The target was a TetR family transcriptional regulator, modelled from a sequence that may cover only one of its domains.

Target sequence: MAIKEAVRTGGRSARVQESIHRAVRDLLLEHDRSAISVPMIAAQAGVTPSTIYRRWGDLTTLLADAALERLRPEAPMDHGSLRQDLLSWSEMYLDEMSSAPGRALMRDVAASTAGCVGKCAAMVREQLQTIIDRAAERGELAPTADDMIDAIVGPMIYRILYAESPPALDRVQQWVDRCLG

Starting binder, used as the first template: MRRRSRSERIAIARRLLRRLEASERYSRRFLEAIRNGDLEEVRHYAYYILYYGPDDPEFHELVREIR

Backbone model:
Amino acid sequence: MAIKEAVRTGGRSARVQESIHRAVRDLLLEHDRSAISVPMIAAQAGVTPSTIYRRWGDLTTLLADAALERLRPEAPMDHGSLRQDLLSWSEMYLDEMSSAPGRALMRDVAASTAGCVGKCAAMVREQLQTIIDRAAERGELAPTADDMIDAIVGPMIYRILYAESPPALDRVQQWVDRCLG
Amino acid sequence: MRRRSRSERIAIARRLLRRLEASERYSRRFLEAIRNGDLEEVRHYAYYILYYGPDDPEFHELVREIR
């Protein structure tokens, strides 16, 4: 379930990461994000700045990593049908990613130097796979997660970031219907 | 005390969420957490804006008031 590879190294390394992520959260409650620095986070977490630089490289990557861990999506809604589950998920994803915070997260993840891109991709794939698995249990044939990403998520992200406006809901419905054929 | 009432905080939060262009689903959950007085849920949802929303002193003030 967890996207992060830290499962392999549990214990001390995971506790240090949690301590650093908690420091980020605590500082964000008290300071503008622009006023937060690596030295501040290190002091709050009881680590050296070099520990943070070695693990994340820069502040942007640390913030993206902490945000992805904190903002894990809920399981997809189960409507009892492949089409409704995929449509409901696609509408939720559009709502969240087309928001100003969602667009900012996508930009920061793309600029990061750690495995944040892989974490984002894995989160999407995991949610789609849940929908696929439920469909299979009901005896429905579903496309692969890659097919859904290619047909729905890719065009959606392109329009959110590069078009004059995000896609309309009826266009997203068309993508879902074409994907499911 | 100078603290705002719960309904005043909800009205301010609704305006700020529109200004910050937060998602509809997120906004609904954040407002419900405030309405219920659930401090941990308010902080939980506030982090989305605090991590990736634009810096907004009024939003920070609201979150600090609720703590």
């Amino acid at each position: 379930m967890a996207i992060k590879e830290a499962v392999r190294t549990g214990g001390r390394s995971a506790r240090v990461q949690e301590s650093i992520h908690r420091a980020v959260r605590d500082l964000l409650l008290e300071h503008d994000r622009s006023a937060i620095s690596v030295p501040m986070i290190a002091a709050q977490a009881g680590v050296t700045p070099s520990t943070i630089y070695r693990r994340w490289g820069d502040l942007t990557t640390l913030l993206a990593d902490a945000a992805l861990e904190r903002l894990r999506p809920e399981a997809p809604m189960d409507h009892g049908s492949l089409r409704q589950d995929l449509l409901s998920w696609s509408e939720m994803y559009l709502d969240e990613m087309s928001s100003a915070p969602g667009r900012a997260l996508m930009r920061d993840v793309a600029a990061s130097t750690a495995g944040c891109v892989g974490k984002c991709a894995a989160m999407v794939r995991e949610q789609l796979q849940t929908i696929i698995d439920r469909a299979a249990e009901r005896g429905e044939l579903a496309p692969t997660a890659d097919d859904m990403i290619d047909a729905i998520v890719g065009p959606m992200i392109y329009r959110i970031l590069y078009a004059e406006s995000p896609p309309a809901l009826d266009r997203v419905q068309q993508w879902v219907d074409r994907c499911l054929g | 005390m100078r603290r705002r009432s719960r309904s005043e905080r909800i009205a301010i939060a609704r305006r700020l969420l529109r200004r910050l262009e937060a998602s509809e689903r997120y906004s609904r959950r954040f407002l419900e957490a405030i309405r219920n007085g659930d401090l941990e849920e308010v902080r939980h949802y506030a982090y989305y804006i605090l991590y990736y929303g634009p810096d907004d002193p009024e939003f920070h003030e609201l979150v600090r008031e609720i703590r």

Every structure and every judgement about binding below was computed from predicted complexes, and nothing was measured.

### Design 1: Glu24Tyr/Ile49Pro/Asp55Met

In the template, the backbone of binder Glu24, in helix 2, hydrogen-bonded to target Asp95, although its side chain lay near that like charge. Ile49, in helix 3, made only slight contact with target Arg33 and Pro101. Loop residue Asp55 hydrogen-bonded to target Ser34 and to the backbone of Arg33 and Ser34, but sat close to the like-charged Asp32. Carrying Glu24Tyr/Ile49Pro/Asp55Met, the binder was predicted to be severely impaired in binding relative to the template, which was kept. The modelled pose was too uncertain for new contacts to be read. Proline fits poorly within a helix, so Ile49Pro may have disturbed helix 3, but the three substitutions were not separated.

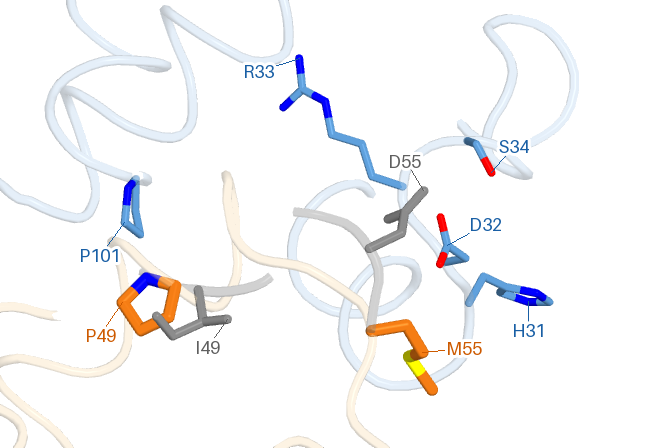
Close-up of Asp55Met and Ile49Pro near target residues His31, Asp32, Arg33, Ser34 and Pro101, with the old side chains in gray, the new ones in orange and the target's residues in blue. Dashes in these pictures mark polar contacts in a single prediction; only those that persist from model to model count as bonds in the text.

### Design 2: Glu21Met/Tyr47Gln/Tyr48Leu

Binder Glu21, in a loop, paired backbone to backbone with target Ala100, packed against it and formed a salt bridge with target Arg103. In helix 3, Tyr47 packed against target Arg25, Leu29 and Arg70, and Tyr48 against target Leu71 and Pro101. The modelled effect of Glu21Met/Tyr47Gln/Tyr48Leu was probably a large loss in affinity, and the template stayed in place. Again, no reliable set of new contacts emerged. Two aromatic rings were removed from helix 3 at once, a plausible cause, though the change at Glu21 could also have contributed.

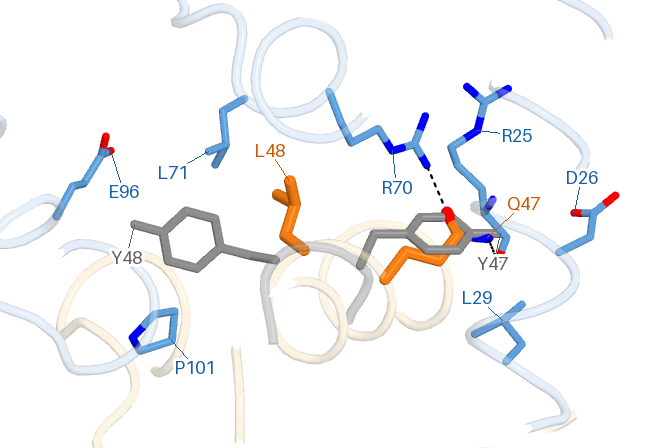
Close-up of Tyr47Gln and Tyr48Leu with target residues Arg25, Asp26, Leu29, Arg70, Leu71, Glu96 and Pro101.

### Design 3: Ser23Phe/Tyr47Phe

Binder Ser23, a loop residue, packed against target Asp95 and Glu96. Tyr47 again began with its contacts to target Arg25, Leu29 and Arg70. Applied to the template, Ser23Phe/Tyr47Phe was predicted to be strongly detrimental to binding the target, so neither substitution was carried forward. The interface could not be placed with confidence. Tyr47Phe kept the ring and lost only the hydroxyl, whereas Ser23Phe set a large apolar group beside two acidic residues. The latter may have been the costlier change, but the pair was not tested apart.

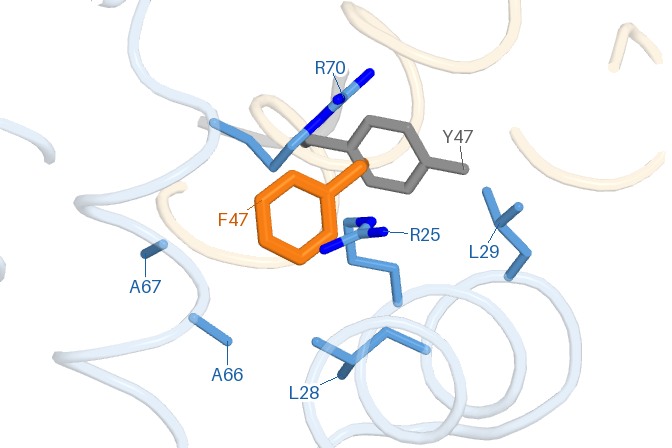
Close-up of Tyr47Phe with target residues Arg25, Leu28, Leu29, Ala66, Ala67 and Arg70.

### Design 4: Glu21Arg/Ala22Leu/Gly53Ala

Binder Glu21 held its salt bridge with target Arg103 and its backbone pairing with Ala100. Its loop neighbor Ala22 lightly touched target Ser99 and Pro101, and the backbone of Gly53, in the loop after helix 3, hydrogen-bonded to target Arg33. Computed scoring of Glu21Arg/Ala22Leu/Gly53Ala placed it plainly below the template, which was retained. Arg21 kept the backbone pairing but faced target Arg103 with a like charge. Leu22 packed against Pro101, while Ala53 lost its contact with Arg33. Charge repulsion at position 21 probably contributed, alongside that lost hydrogen bond.

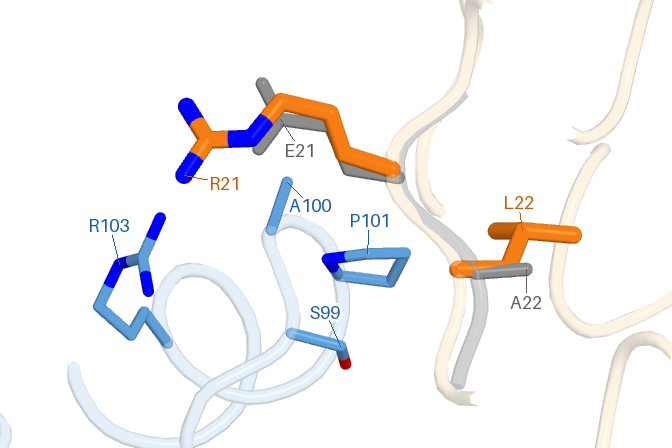
Close-up of Glu21Arg and Ala22Leu with target residues Ser99, Ala100, Pro101 and Arg103.

### Design 5: Ser23Asn/Arg25Asn

Binder Ser23 packed against target Asp95 and Glu96. Arg25, in helix 2, formed a salt bridge with target Glu74, packed against Met92 and used its backbone to hydrogen-bond to Asp95. Carrying Ser23Asn/Arg25Asn, the binder was predicted to be plainly impaired in binding relative to the template, and the template did not change. Asn23 added a hydrogen bond to Asp95, and Asn25 one to Glu96, but Asn25 gave up both the salt bridge and the packing on Met92. The backbone pairing between binder Glu21 and target Ala100 also disappeared. The contacts did not show which substitution was responsible.

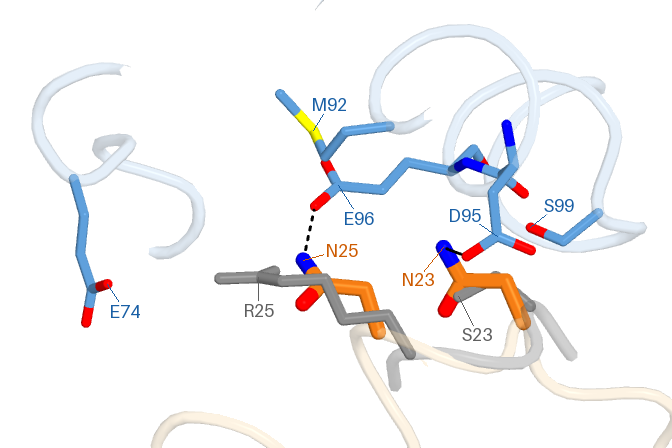
Close-up of Arg25Asn and Ser23Asn with target residues Glu74, Met92, Asp95, Glu96 and Ser99.

### Design 6: Glu21Gly/Tyr51Ala

Binder Glu21 still carried its salt bridge with target Arg103 and its contacts with Ala100. Tyr51, in helix 3, packed against target Val24, Leu28, Ala66, Ala67 and Arg70, while its backbone hydrogen-bonded to Arg33. The modelled effect of Glu21Gly/Tyr51Ala was probably a plain gain in affinity, and this design became the new template. Both backbone hydrogen bonds survived the loss of the side chains. Elsewhere, binder Tyr47 gained a hydrogen bond to the backbone of target Leu63, and Tyr48 one to target Glu96. The smaller residues may have let neighboring side chains settle better, but their separate effects were unknown.

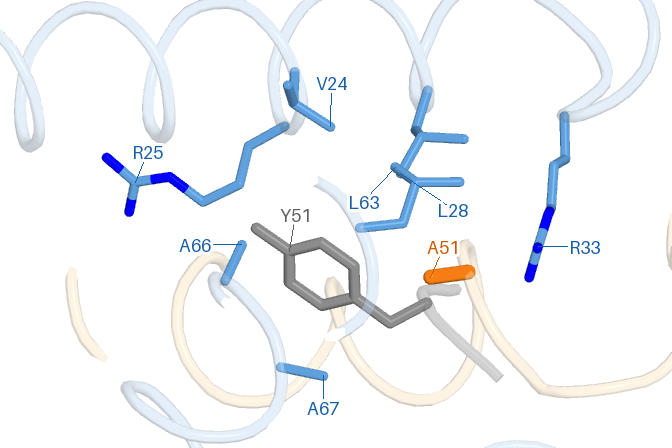
Close-up of Tyr51Ala with target residues Val24, Arg25, Leu28, Arg33, Leu63, Ala66 and Ala67.

### Design 7: Tyr26Arg/His44Lys/Asp55Tyr

In the new template, binder Tyr26, in helix 2, only grazed target Glu96. His44, in helix 3, packed against target Arg70 and hydrogen-bonded to its backbone, and loop residue Asp55 lay near the like-charged Asp32. Applied to this template, Tyr26Arg/His44Lys/Asp55Tyr was predicted to be roughly neutral for binding the target, and the template was kept. Arg26 formed a salt bridge with Glu96, Lys44 kept only the packing on Arg70, and Tyr55 packed against Asp32. Binder Tyr52 meanwhile lost its packing on target Leu63 and its hydrogen bond to Asp108, which may have offset the new salt bridge.

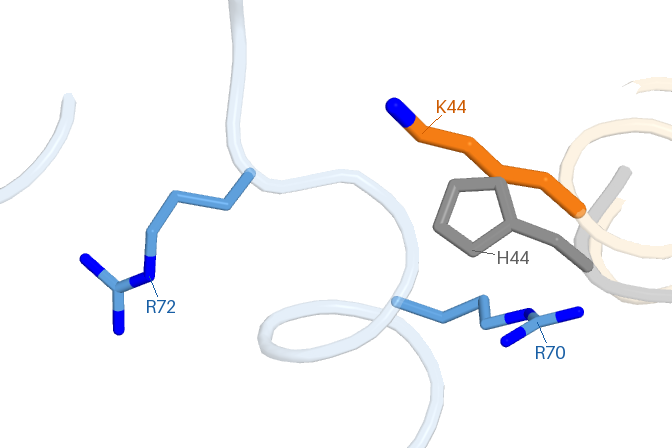
Close-up of His44Lys with target residues Arg70 and Arg72.

### Design 8: Ala22Val/Arg25His/Tyr26Leu

Binder Ala22 lightly touched target Ser99 and Pro101, and Tyr26 had slight contact with Glu96. Arg25 made the strongest contacts of the three, a salt bridge with target Glu74 and packing on Met92. Computed scoring of Ala22Val/Arg25His/Tyr26Leu placed it plainly above the template, and all three substitutions were carried forward. His25 gave up the salt bridge but kept the packing on Met92, with its backbone hydrogen-bonded to Asp95. Val22 and Leu26 still made only slight contact. Several neighboring contacts were lost, so the listed interactions did not explain the predicted gain.

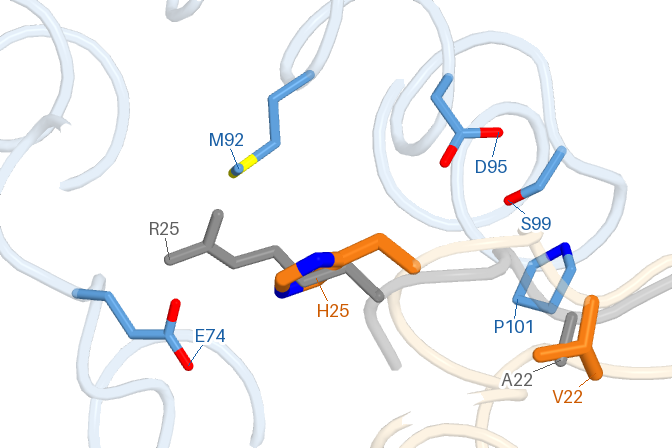
Close-up of Arg25His and Ala22Val with target residues Glu74, Met92, Asp95, Ser99 and Pro101.

### Design 9: Gly21Phe/Ser23His/Ala51Leu

Binder Gly21 paired with target Ala100 through its backbone, and Ala51 used its backbone to reach Arg33. Ser23 packed against target Asp95 and Glu96 and hydrogen-bonded to Glu96. Carrying Gly21Phe/Ser23His/Ala51Leu, the binder was predicted to be plainly impaired in binding relative to the template, which remained in use. Phe21 added packing on Ala100, His23 hydrogen-bonded to the backbone of Asp95, and Leu51 packed against target Leu28, Leu63 and Ala67. Binder Tyr47, however, lost its own packing on Leu28 and Ala67. The bulkier Leu51 may have crowded it out, although the other two substitutions could also have mattered.

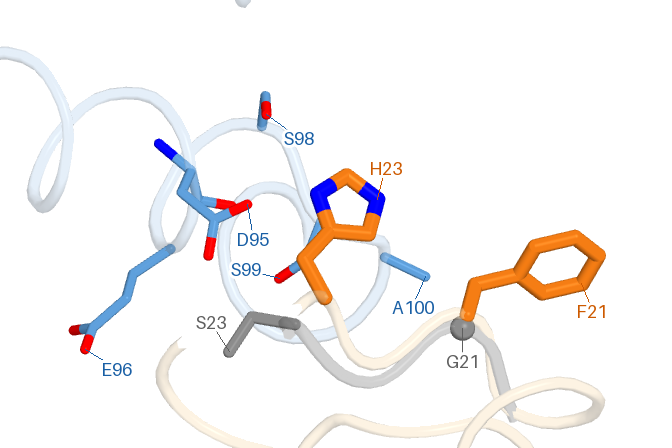
Close-up of Ser23His and Gly21Phe with target residues Asp95, Glu96, Ser98, Ser99 and Ala100.

### Design 10: Glu24Arg/Tyr47Trp

The backbone of binder Glu24 hydrogen-bonded to target Asp95. Tyr47 packed against target Arg25, Leu28, Ala66 and Ala67, with a side-chain hydrogen bond to the backbone of Ala67. The modelled effect of Glu24Arg/Tyr47Trp was probably a plain gain in affinity, and the design became the template. Arg24 kept the backbone hydrogen bond and added a salt bridge with Asp95. Trp47 lost the hydrogen bond to Ala67 but extended its packing to Leu29. Replacing a negative side chain beside Asp95 with a positive one probably helped, as may the larger aromatic surface, but the two effects were not isolated.

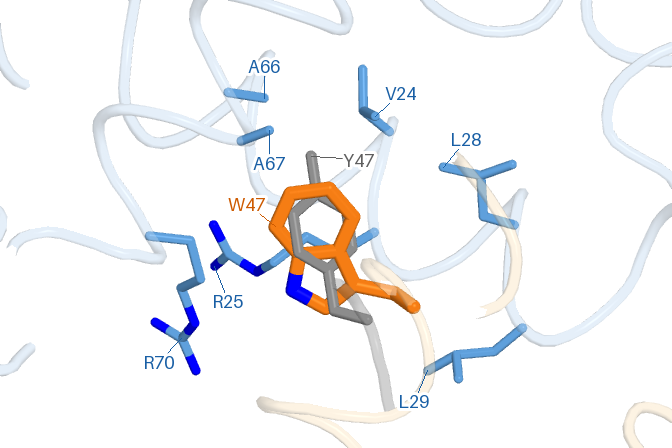
Close-up of Tyr47Trp with target residues Val24, Arg25, Leu28, Leu29, Ala66, Ala67 and Arg70.

### Design 11: Arg24Leu/Leu26Ile/Arg67Asn

Binder Arg24 held its salt bridge and backbone hydrogen bond with target Asp95, and Leu26 sat lightly against Glu96. Arg67, at the binder's C-terminus, formed a salt bridge with target Glu30. Applied to the template, Arg24Leu/Leu26Ile/Arg67Asn was predicted to be roughly neutral for binding the target, and none of the three was adopted. Leu24 kept the backbone hydrogen bond and the packing on Asp95, Ile26 matched Leu26, and Asn67 only brushed Leu29. Two salt bridges were therefore lost at little predicted cost, which suggested that neither was essential.

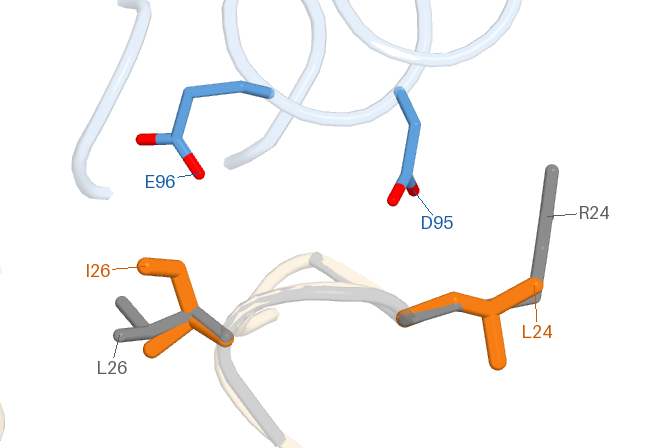
Close-up of Arg24Leu and Leu26Ile with target residues Asp95 and Glu96.

### Design 12: Tyr48Met/His60Trp/Arg67Glu

Binder Tyr48 packed against target Ala67, Leu71 and Pro101 and hydrogen-bonded to Glu96. His60, in helix 4, lightly touched target Leu28, Leu29, His31 and Asp32, and Arg67 paired with Glu30. Computed scoring of Tyr48Met/His60Trp/Arg67Glu placed it plainly below the template, which was retained. Met48 kept only faint contact with Ala67 and Leu71, and Glu67 lost the salt bridge. Trp60 did gain packing on Leu29 and Glu30. Methionine has neither the ring nor the hydroxyl of tyrosine, a likely part of the loss, though not an isolated one.

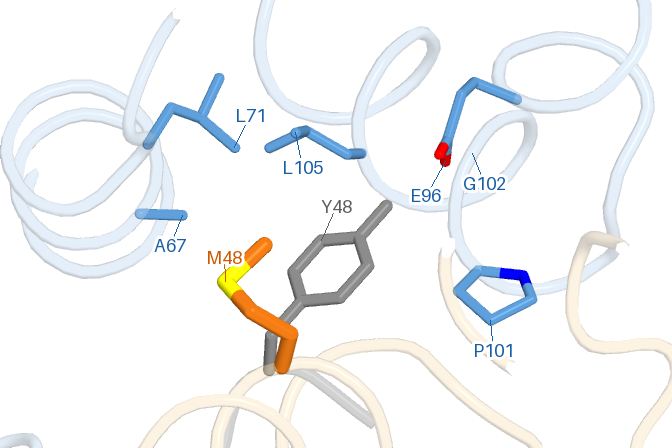
Close-up of Tyr48Met with target residues Ala67, Leu71, Glu96, Pro101, Gly102 and Leu105.

### Design 13: Ser5Pro/His44Asp

Binder Ser5, near the N-terminus, had no steady contact with the target, and His44 packed against target Arg70. Carrying Ser5Pro/His44Asp, the binder was predicted to be about unchanged in binding relative to the template, which stayed as it was. Pro5 remained clear of the target. Asp44 kept the packing on Arg70 and gained a backbone hydrogen bond to it, while binder Tyr45 also came to pack there. A negative charge suits Arg70 in principle, but no clear predicted benefit followed.

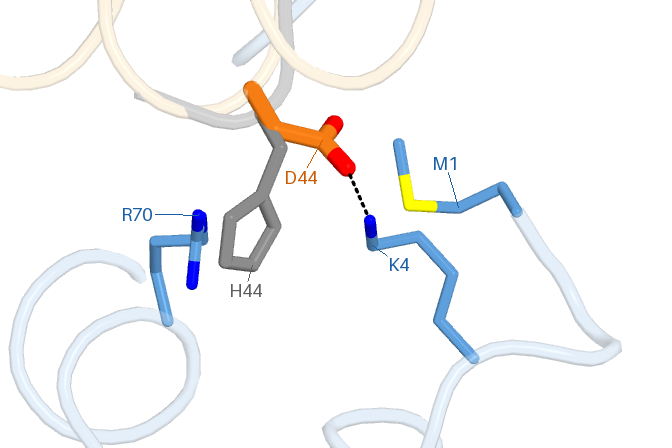
Close-up of His44Asp with target residues Met1, Lys4 and Arg70.

### Design 14: Leu20Ile/His25Thr/His60Tyr

Binder Leu20, at the end of helix 1, lightly touched target Ala100 and Pro101. His25 packed against target Met92 and hydrogen-bonded to Asp95 through its backbone, and His60 had only slight contacts. The modelled effect of Leu20Ile/His25Thr/His60Tyr was probably no real difference in affinity, and the template was kept. Thr25 lost the packing on Met92 but added a side-chain hydrogen bond to Asp95, and Tyr60 hydrogen-bonded to the backbone of Glu30. These small gains and losses may have balanced.

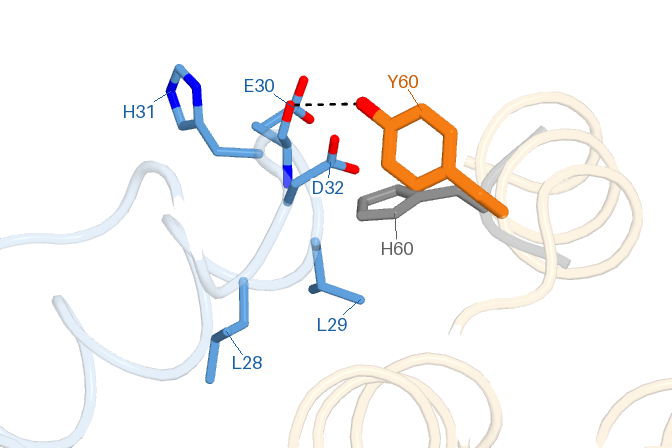
Close-up of His60Tyr with target residues Leu28, Leu29, Glu30, His31 and Asp32.

### Design 15: Arg29Lys/Tyr48Lys/Tyr52Phe

Binder Arg29, in helix 2, formed a salt bridge with target Glu74. Tyr48 held its packing and its hydrogen bond to Glu96. Tyr52, late in helix 3, packed against a broad patch from target Leu63 to Asp108 and hydrogen-bonded to the backbone of Leu63 and Ala64. Applied to the template, Arg29Lys/Tyr48Lys/Tyr52Phe was predicted to be plainly detrimental to binding the target, and the template stood. Lys29 lost the salt bridge, Lys48 packed only against Leu71, and Phe52 kept most of its packing but no hydrogen bonds. Losing the Tyr48 ring and the Tyr52 hydroxyl probably both hurt, but their shares were unresolved.

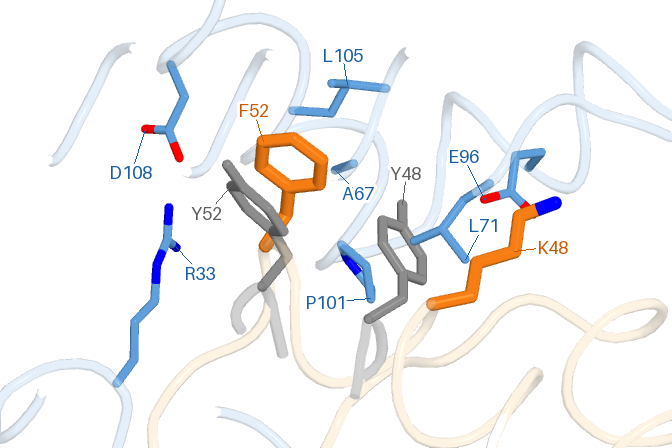
Close-up of Tyr52Phe and Tyr48Lys with target residues Arg33, Ala67, Leu71, Glu96, Pro101, Leu105 and Asp108.

### Final design

Design 10 was the best overall and was predicted to bind far better than the starting binder. It combined Glu21Gly, Ala22Val, Glu24Arg, Arg25His, Tyr26Leu, Tyr47Trp and Tyr51Ala.

Final binder: MRRRSRSERIAIARRLLRRLGVSRHLSRRFLEAIRNGDLEEVRHYAWYILAYGPDDPEFHELVREIR

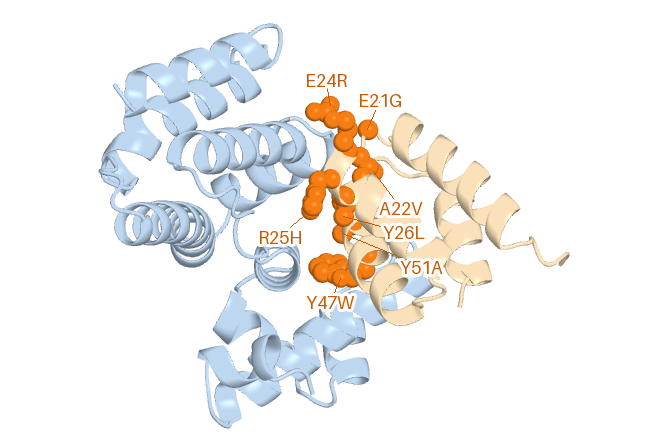
The whole final complex, with the target in pale blue, the binder in pale orange and the side chains that differ from the starting binder as orange spheres.

### What this target wants from a binder

The predictions favored a binder whose helix 3 supplied aromatic side chains to the target's Leu28, Ala67, Leu71 and Pro101 region. Position 47 favored a large aromatic residue, with Trp in the best design. Position 48 favored Tyr, since Leu, Met and Lys each appeared in weaker designs. Position 52 also favored Tyr, whose hydroxyl reached the target backbone. Position 51, between them, favored small Ala over Tyr or Leu. All of these came from combined substitutions, so each remains a tendency.

Around the target's Asp95 to Ala100 stretch, the predictions favored compact loop residues: Gly at position 21, where the backbone made the key contact, and Ser at 23, where Phe, Asn and His all accompanied losses. At position 24, Arg suited acidic Asp95, although Leu was about as good in combination. Position 25 accepted His or Thr, while Asn appeared in a weaker design.

The predictions advised against proline within helix 3, a positive side chain at position 21 facing target Arg103, and bulk at position 51. Positions 26 and 44 looked tolerant. The salt bridge from position 67 to target Glu30 looked dispensable, although a negative residue there appeared only in a weaker design.